User: A phenylalanine on a helix, with acidic residues all around it, marks this site on tRNA-guanine(15) transglycosylase. The binder is an antibody Fv, numbered sequentially along each chain.

The target, possibly one domain of the enzyme: MAKTSRADLRTTADYQFGRGAGDALFPAEAHLEIDYSTGGRPSQIHAPDGRLASMGTDGRFTLGFAGGRRLHDHLDAPAYRVYVGDESEPFVRDGENTFAKFVDDCGSEIRPGDEVLVVHEGGELLGVGRAELSATGMQDFQTGMAVMVREGVEEYVDAEA

The starting antibody: VH: EVQLVQSGAEVKKPGESLKISCKGSGYTFTRRVIGWVRQMPGKGLEWMGMIAAYNSSTYYSEKFKVQVTISADKSISTAYLQWSSLKASDTAMYYCARKLVGSAGAYGYWGQGTLVTVSS VL: DIVMTQTPLSLSVTPGQPASISCRSSQSLLFDDGSSYLHWYLQKPGQSPQLLIYEASIRESGVPDRFSGSGSGTDFTLKISRVEAEDVGVYYCMQKLELPATFGQGTKVEIK

Folding the sequences together gives this model.
């Protein structure tokens, strides 16, 4: 069997997001629907609450909003979080990208290319996407894109409806 | 179905104020962003800016930042584009638009347009 | 700002013949899932713009399959396999990867 096992999914998530992330995203008892590429790589991973993740050819996950929510519940703040204020909140909710000048704070471990959780000042998850800047870059730069938002919460709600 | 219905054509003189409207229906207005697009006579499309109806946060194209005000009244599901002092160069067709959900910012829904004519 | 450049700016086509419109961006529009943040609109005479193709290659609902989009990164093409009289109008490409969103200059398609 060439297909990636659930144990392998959890191990990969732990490497990417830290110890315990695999159990948060892919609990052993969870019902998962996995679409596989020709080579056996999980191209889309769904649970009843939505798209959790996809695995790229580099072996790293990209998050759907449902997966981001599971990590948001598991990872201690500020890990992998990019904080925005009221000015940006409704744009991120509708899936708009996050620019550096609107970032209030972020997790110190973030590097360009990391999957991140865009959150409001009070911690509410607004969207998920890919960091374009390091943590230092997000806090120091006045221009440029900080996060390419893949899915905002209002997009997730419409898809679930 | 999603609809954006704009206010009617306007004929104005330089120096007058004007506020045109875009009413959204068929969706939860406060969950979406409305963009504004200008088309000068015989010219192409220009993105002016956008507003999130949730809290009236705006983002303007630098070209339009001091020329217009974008606002919304969420109680009547309406976005506005406003000039305090019109110029002849403001003569154009103005469209409101809303993105197709799940797209990369594609405007899937357009108002019918509001023609603004400014002449002495 | 991302500059969008369309060619040609005007195109006269014999009915039933193919047409091709090019759009080039000043920087990459590629996202990490392989999609591109490039959209095509048609504005028929006297009408609002209408979405034809989004994310470079996905046809909007109700758009005939004679319309197709291709390209990635910075270079994109809209093709009409057989131009019909109803296809007359101005075609615009647009990016909304970064703000401000920007449009190409437009390509006017006419029947000769």
């Amino acid at each position: 069997m060439a297909k990636t096992s659930r144990a392998d999914l959890r191990t990969t998530a732990d490497y990417q997001f830290g110890r315990g992330a695999g159990d948060a995203l892919f609990p052993a008892e969870a019902h998962l629907e996995i679409d596989y590429s020709t080579g056996g790589r999980p191209s889309q991973i769904h649970a009843p609450d939505g798209r959790l993740a996809s695995m790229g050819t580099d072996g790293r996950f990209t998050l759907g909003f449902a997966g981001g929510r599971r990590l948001h519940d598991h990872l201690d703040a500020p890990a992998y979080r990019v904080y925005v204020g009221d000015e940006s909140e409704p744009f991120v909710r509708d899936g708009e990208n996050t620019f550096a000048k609107f970032v209030d704070d972020c997790g110190s471990e973030i590097r360009p290319g990391d999957e991140v959780l865009v959150v409001h000042e009070g911690g509410e998850l607004l969207g998920v996407g890919r960091a374009e800047l390091s943590a230092t870059g997000m806090q120091d730069f006045q221009t440029g894109m900080a996060v390419m938002v893949r899915e905002g919460v209002e997009e997730y709600v419409d898809a679930e409806a | 179905e999603v609809q954006l219905v704009q206010s009617g054509a306007e004929v104005k003189k330089p120096g007058e104020s004007l506020k045109i409207s875009c009413k959204g229906s068929g969706y939860t207005f406060t969950r979406r962003v409305i963009g504004w697009v200008r088309q000068m006579p015989g010219k192409g499309l220009e993105w002016m800016g956008m507003i999130a109806a949730y809290n009236s946060s705006t983002y303007y194209s630098e070209k339009f930042k001091v020329q217009v005000t974008i606002s919304a009244d969420k109680s009547i599901s309406t976005a506005y584009l406003q000039w305090s002092s019109l110029k002849a160069s403001d003569t154009a067709m103005y469209y409101c638009a809303r993105k197709l959900v799940g797209s990369a910012g594609a405007y899937g829904y357009w108002g019918q347009g509001t023609l603004v004519t400014v002449s002495s | 700002d991302i500059v969008m450049t369309q060619t040609p700016l005007s195109l006269s086509v014999t009915p039933g013949q193919p047409a091709s419109i090019s759009c080039r961006s000043s920087q990459s529009l590629l996202f990490d899932d392989g999609s591109s943040y490039l959209h095509w609109y048609l504005q028929k005479p006297g009408q609002s713009p209408q979405l034809l193709i989004y994310e470079a290659s996905i046809r909007e609902s109700g758009v005939p399959d004679r319309f197709s989009g291709s390209g990635s990164g910075t270079d994109f093409t809209l093709k009409i396999s057989r131009v019909e009289a109803e296809d007359v109008g101005v075609y615009y490409c647009m990016q909304k990867l970064e703000l401000p969103a920007t449009f190409g200059q437009g390509t006017k398609v006419e029947i000769k």

How do they meet?

Model: The heavy chain covers that residue, target Phe91, and sets basic side chains against nearby acids, while the light chain reaches target Met148 and Arg150. All structures here are models, and all effects on binding are predicted by scoring them. Each variant is compared with the parent sequence, the best design up to that point.

User: What does heavy-chain S57G do?

Model: It is far inferior by the score. Heavy-chain Ser57 hydrogen-bonds to the backbone of target Glu87 and rests against Phe91. Glycine loses the bond and only grazes the ring, and it may also loosen the loop.

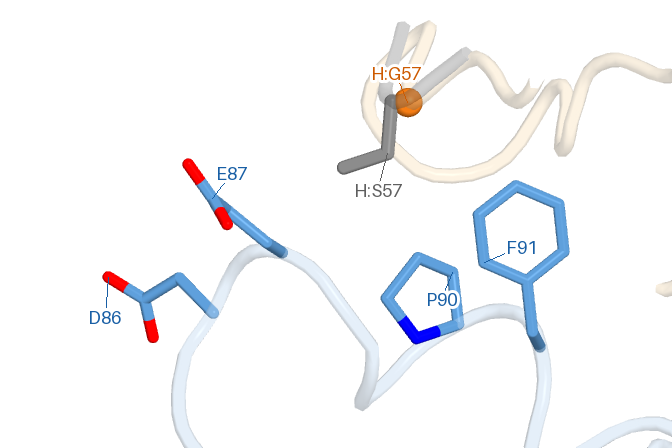
Heavy-chain S57G, with the old side chain in gray, the new residue in orange and target Asp86, Glu87, Pro90 and Phe91 in blue. In every panel, a dashed line is a polar contact in that particular model; the text follows the consensus of the predictions, so the two can differ.

User: And heavy-chain S57D?

Model: This too is far inferior by the score, and the antibody can no longer be placed reliably. Aspartate cannot donate a hydrogen bond as serine does, and its charge is probably unwelcome beside target Asp86 and Glu87.

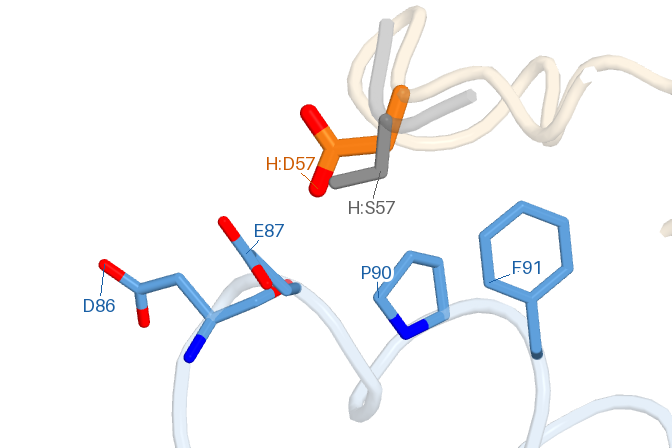
Heavy-chain S57D beside target Asp86, Glu87, Pro90 and Phe91.

User: What about heavy-chain Y54H and V101Y with light-chain D32Q?

Model: By the score, that variant is inferior. The antibody shifts, and heavy-chain His54 hydrogen-bonds to target Asp94 and reaches Arg93 and Glu154, where tyrosine simply lies on Pro90. However, heavy-chain Tyr101 gives up valine's contact with target Asp158, and light-chain Gln32 loses the salt bridge to target Arg150. Heavy-chain Arg31 and Arg32 lose bridges to target Glu154 and Asp94 respectively, though Arg32 gains one to Glu155. The new contacts apparently fail to repay the losses.

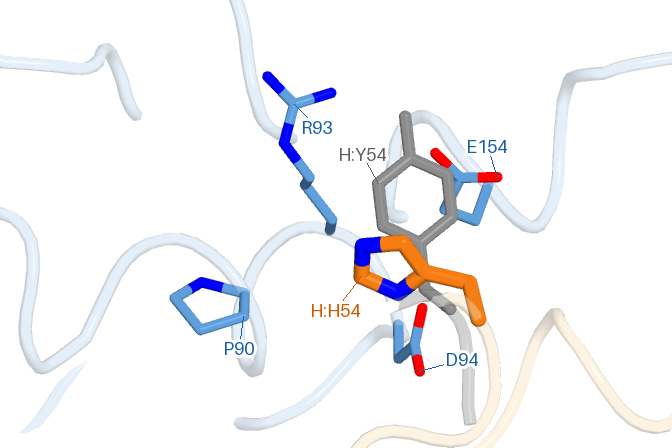
Heavy-chain Y54H near target Pro90, Arg93, Asp94 and Glu154, with the old binder laid onto the new pose.

User: How do heavy-chain V33W and S57E fare with light-chain D32G?

Model: They are far inferior by the score. Heavy-chain Val33 normally nestles against target Phe91 and Asp94, but here the antibody docks differently: heavy-chain Trp33 and Glu57 both bond to target Thr136, and light-chain Gly32 has no lasting partner. Tryptophan may be too bulky for the original seat, though the other changes could matter as much.

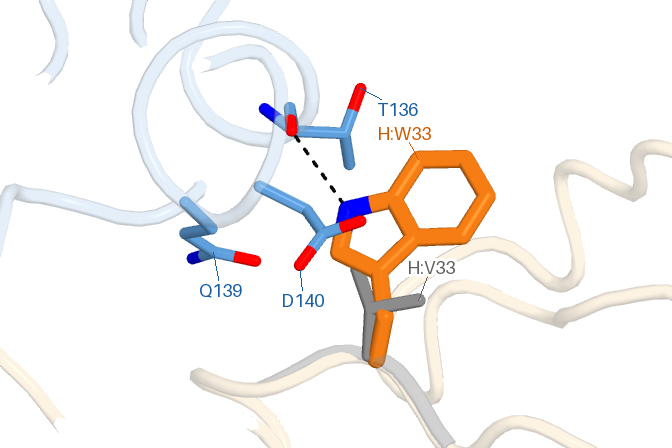
Heavy-chain V33W near target Thr136, Gln139 and Asp140, with the old binder laid onto the new pose.

User: And heavy-chain Y59K with light-chain L30T and F31Y?

Model: The score is about level, so the parent sequence stays. Heavy-chain Lys59 meets target Phe91 more fully than tyrosine does, and light-chain Thr30 drops a faint contact with target Met148. Light-chain Tyr31 keeps target Met148 but trades Arg150 for Glu132, while light-chain Asp32 loses both its bridge to Arg150 and its like-charge approach to target Glu115. These effects may cancel.

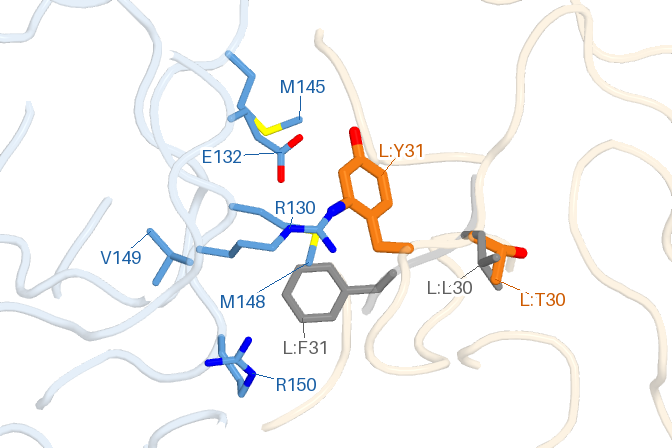
Light-chain F31Y and L30T near target Glu132, Met148 and Arg150.

User: What happens with heavy-chain R31Y, A52I and S57N?

Model: The result is far inferior by the score, with no dependable model of the complex. Tyrosine cannot reproduce arginine's salt bridge to target Glu154, isoleucine may crowd the spot where alanine meets target Pro90 and Phe91, and asparagine may miss serine's backbone bond. Their separate effects are unknown.

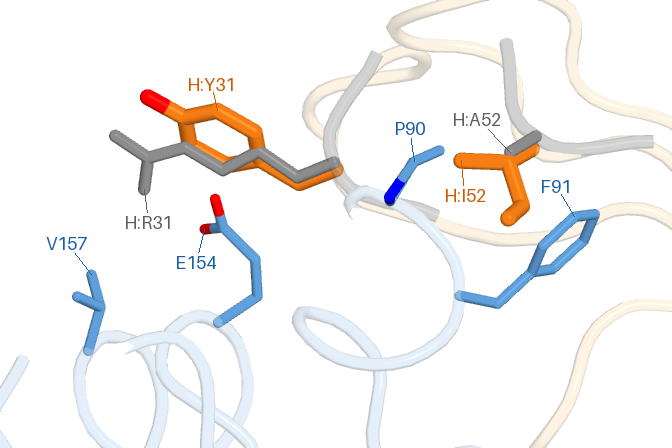
Heavy-chain R31Y and A52I laid onto the earlier pose, near target Pro90, Phe91 and Glu154.

User: And heavy-chain R31E and V33K with light-chain L99P?

Model: Again the variant is far inferior by the score, and its placement is uncertain. Judging from the parent sequence, glutamate would face the like charge of target Glu154, lysine would bring a long charged chain against Phe91, and proline would replace the leucine that touches target Phe99.

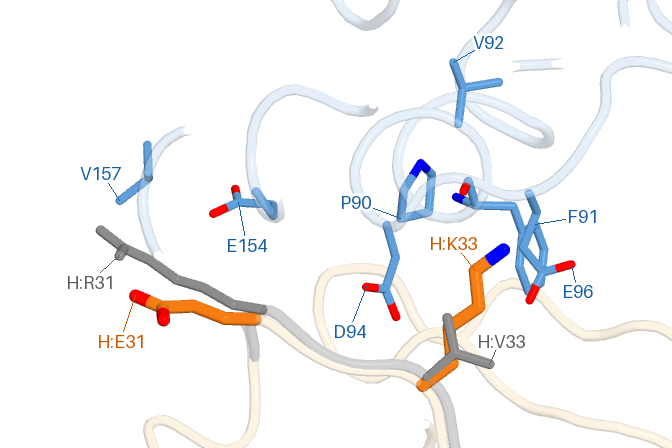
Heavy-chain R31E and V33K laid onto the earlier pose, near target Phe91, Asp94 and Glu154.

User: What does heavy-chain Y54R do?

Model: It is superior by the score and becomes the parent sequence. Arginine keeps tyrosine's contact with target Pro90, extends along Glu89 and Arg93, and forms a salt bridge with Glu89. That pairing seems to outweigh the nearby positive charge of Arg93. Heavy-chain Ser57 also gains a bond to the backbone of target Asp86.

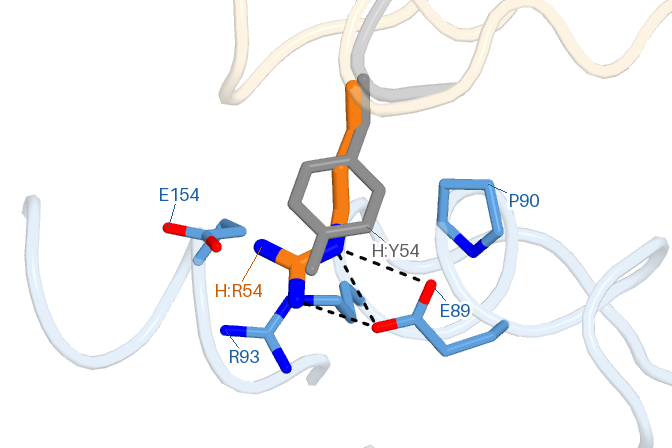
Heavy-chain Y54R beside target Glu89, Pro90 and Arg93.

User: How about heavy-chain S57T?

Model: Threonine is inferior by the score. It touches target Glu87, Pro90 and Phe91 but lacks serine's bond to the Asp86 backbone, and heavy-chain Asn55 loses its bond there too. The extra methyl group probably disturbs the fit, so having a hydroxyl is not enough.

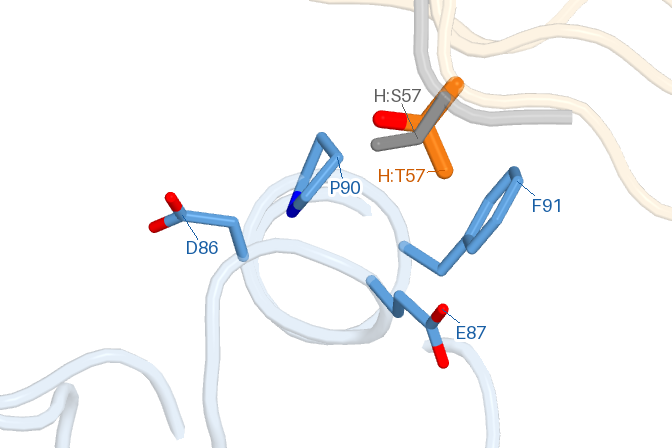
Heavy-chain S57T beside target Asp86, Glu87, Pro90 and Phe91.

User: And heavy-chain R31K and A104L with light-chain E60L?

Model: This variant is superior by the score, and all three changes join Y54R in the parent sequence. Heavy-chain Lys31 bridges target Glu154 and Asp158, just as arginine does in the preceding parent, and neither leucine touches the target consistently. Heavy-chain Lys99 gains contact with target Asp94, but the contacts do not really explain the improvement, and no single change can claim it.

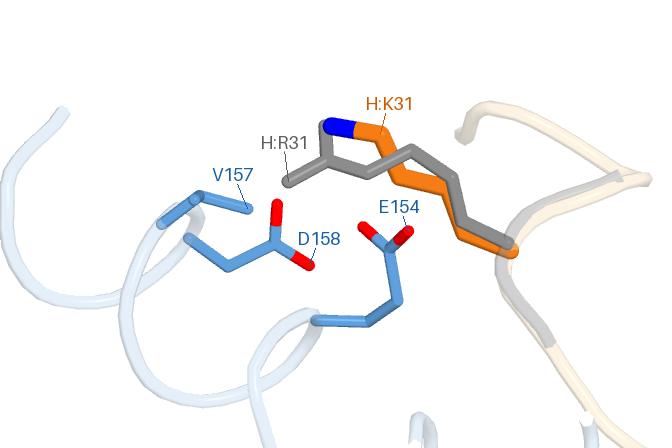
Heavy-chain R31K beside target Glu154, Val157 and Asp158.

User: What about light-chain F31A?

Model: It roughly ties by the score and is not kept. Phenylalanine lies against target Met148 and Arg150, whereas alanine just brushes Met148. Light-chain Asp32 picks up contact with that methionine, which may help make the ring dispensable.

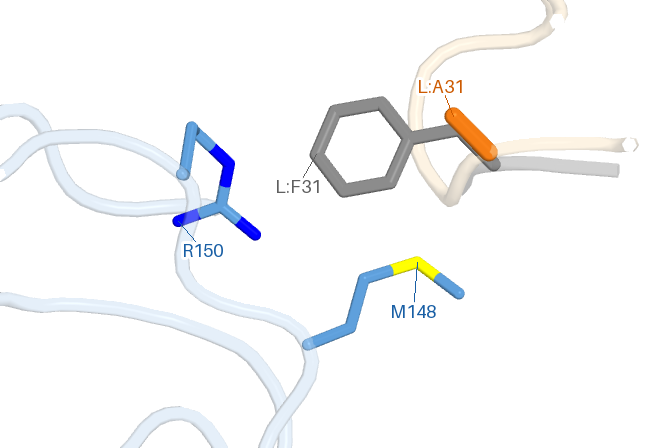
Light-chain F31A beside target Met148 and Arg150.

User: How do heavy-chain R32H, M50D and Y59F fare?

Model: By the score they are far inferior. Heavy-chain Arg32 bridges target Asp94 and Asp158 and bonds to the Glu154 backbone; histidine holds none of these, and heavy-chain Lys31 loses its bridges too. Heavy-chain Asp50 puts a negative charge by target Glu96, where methionine is neutral. Gains such as heavy-chain Phe59 touching target Phe91 as well as Phe102 apparently cannot compensate.

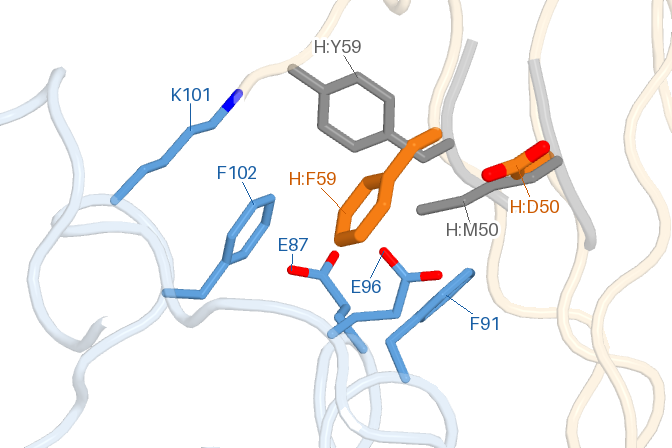
Heavy-chain Y59F and M50D near target Phe91, Glu96 and Phe102.

User: And heavy-chain K31L and S57K with light-chain D32W?

Model: The combination is inferior by the score. Heavy-chain Leu31 still touches target Glu154 but cannot form salt bridges. Heavy-chain Lys57 lies against target Asp86 without serine's backbone bond, and light-chain Trp32 exchanges the bridge to target Arg150 for broader packing. Although heavy-chain Arg54 gains a bridge to target Glu154, packing seems a poor substitute for the lost polar links.

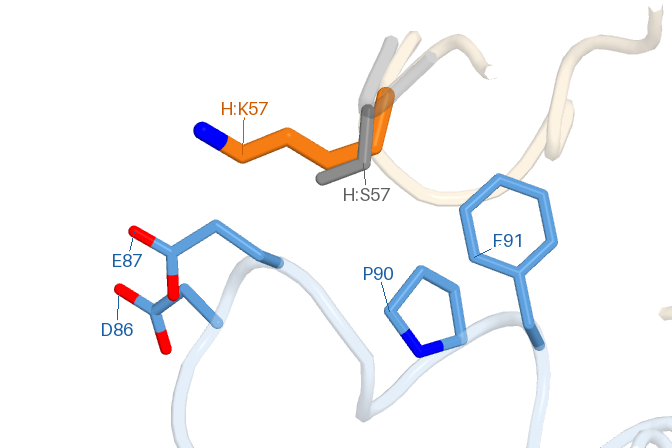
Heavy-chain S57K beside target Asp86, Glu87, Pro90 and Phe91.

User: What does heavy-chain R32L do alone?

Model: Leucine is inferior by the score. It scarcely reaches target Asp94 and loses arginine's links to Glu154 and Asp158. Heavy-chain Lys31 also loses its salt bridges, and heavy-chain Val33 its backbone bond to target Asp94, suggesting that the arginine holds this whole stretch of loop against the acids.

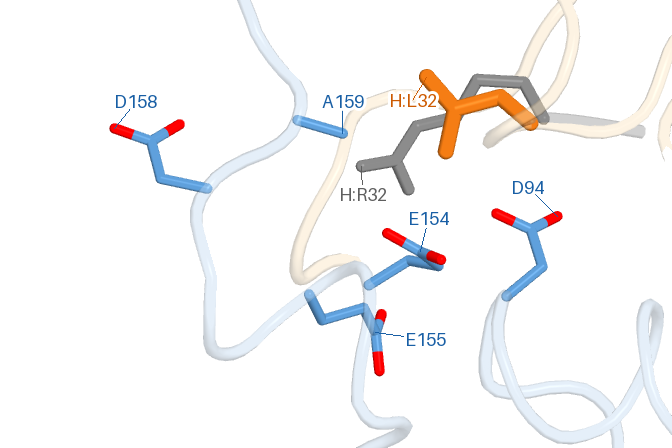
Heavy-chain R32L among target Asp94, Glu154, Glu155 and Asp158.

User: And heavy-chain V33I and I51V with light-chain F31L?

Model: These conservative changes are inferior by the score. Heavy-chain Ile33 still meets target Phe91 and Asp94 but loses the backbone bond to Asp94, perhaps because its extra bulk displaces the loop. Heavy-chain Val51 loses a faint touch on target Phe91, and light-chain Leu31 keeps target Met148 but not Arg150, so the cause is not isolated.

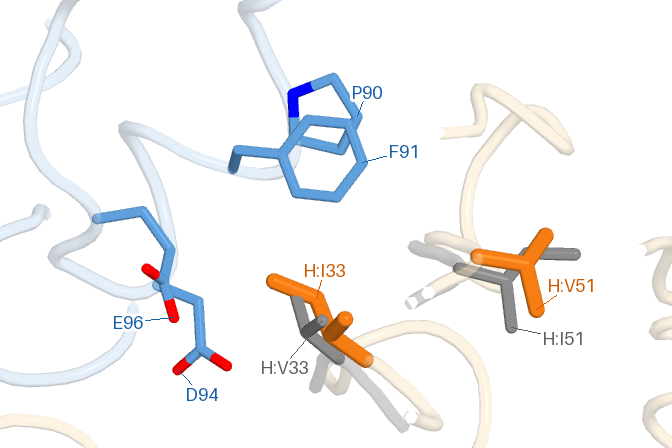
Heavy-chain V33I and I51V near target Pro90, Phe91, Asp94 and Glu96.

User: Which design is best overall?

Model: The one carrying heavy-chain R31K, Y54R and A104L with light-chain E60L. It is far superior to the start by the score, and its interface is predicted with confidence.

Its sequence: VH: EVQLVQSGAEVKKPGESLKISCKGSGYTFTKRVIGWVRQMPGKGLEWMGMIAARNSSTYYSEKFKVQVTISADKSISTAYLQWSSLKASDTAMYYCARKLVGSLGAYGYWGQGTLVTVSS VL: DIVMTQTPLSLSVTPGQPASISCRSSQSLLFDDGSSYLHWYLQKPGQSPQLLIYEASIRLSGVPDRFSGSGSGTDFTLKISRVEAEDVGVYYCMQKLELPATFGQGTKVEIK

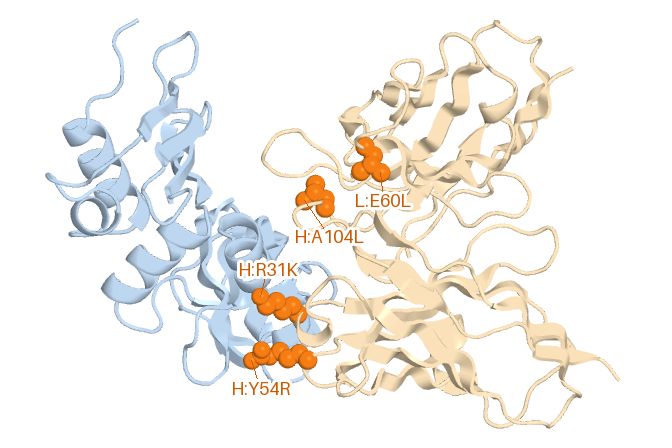
The whole complex, with the target pale blue, the binder pale orange and the side chains that differ from the start as orange spheres.

User: What does this target want from a binder?

Model: The predictions favor positive charges facing its acids: heavy-chain Arg32 at target Asp94 and Asp158, lysine or arginine at heavy-chain position 31 for Glu154, and heavy-chain Arg54 for Glu89. Heavy-chain Lys99 and light-chain Lys96 pair with target Glu155 and Glu96, though neither is varied.

Around target Pro90 and Phe91, they favor a close fit from nonpolar heavy-chain Val33, Met50 and Ala52, although those are only changed in combinations. Heavy-chain position 57 prefers serine, which bonds to the target backbone, over glycine, aspartate and even threonine. Light-chain position 31 appears more tolerant.

The predictions argue against placing acids beside the target's acids, adding bulk around its Phe91, and trading salt bridges or backbone hydrogen bonds for packing alone.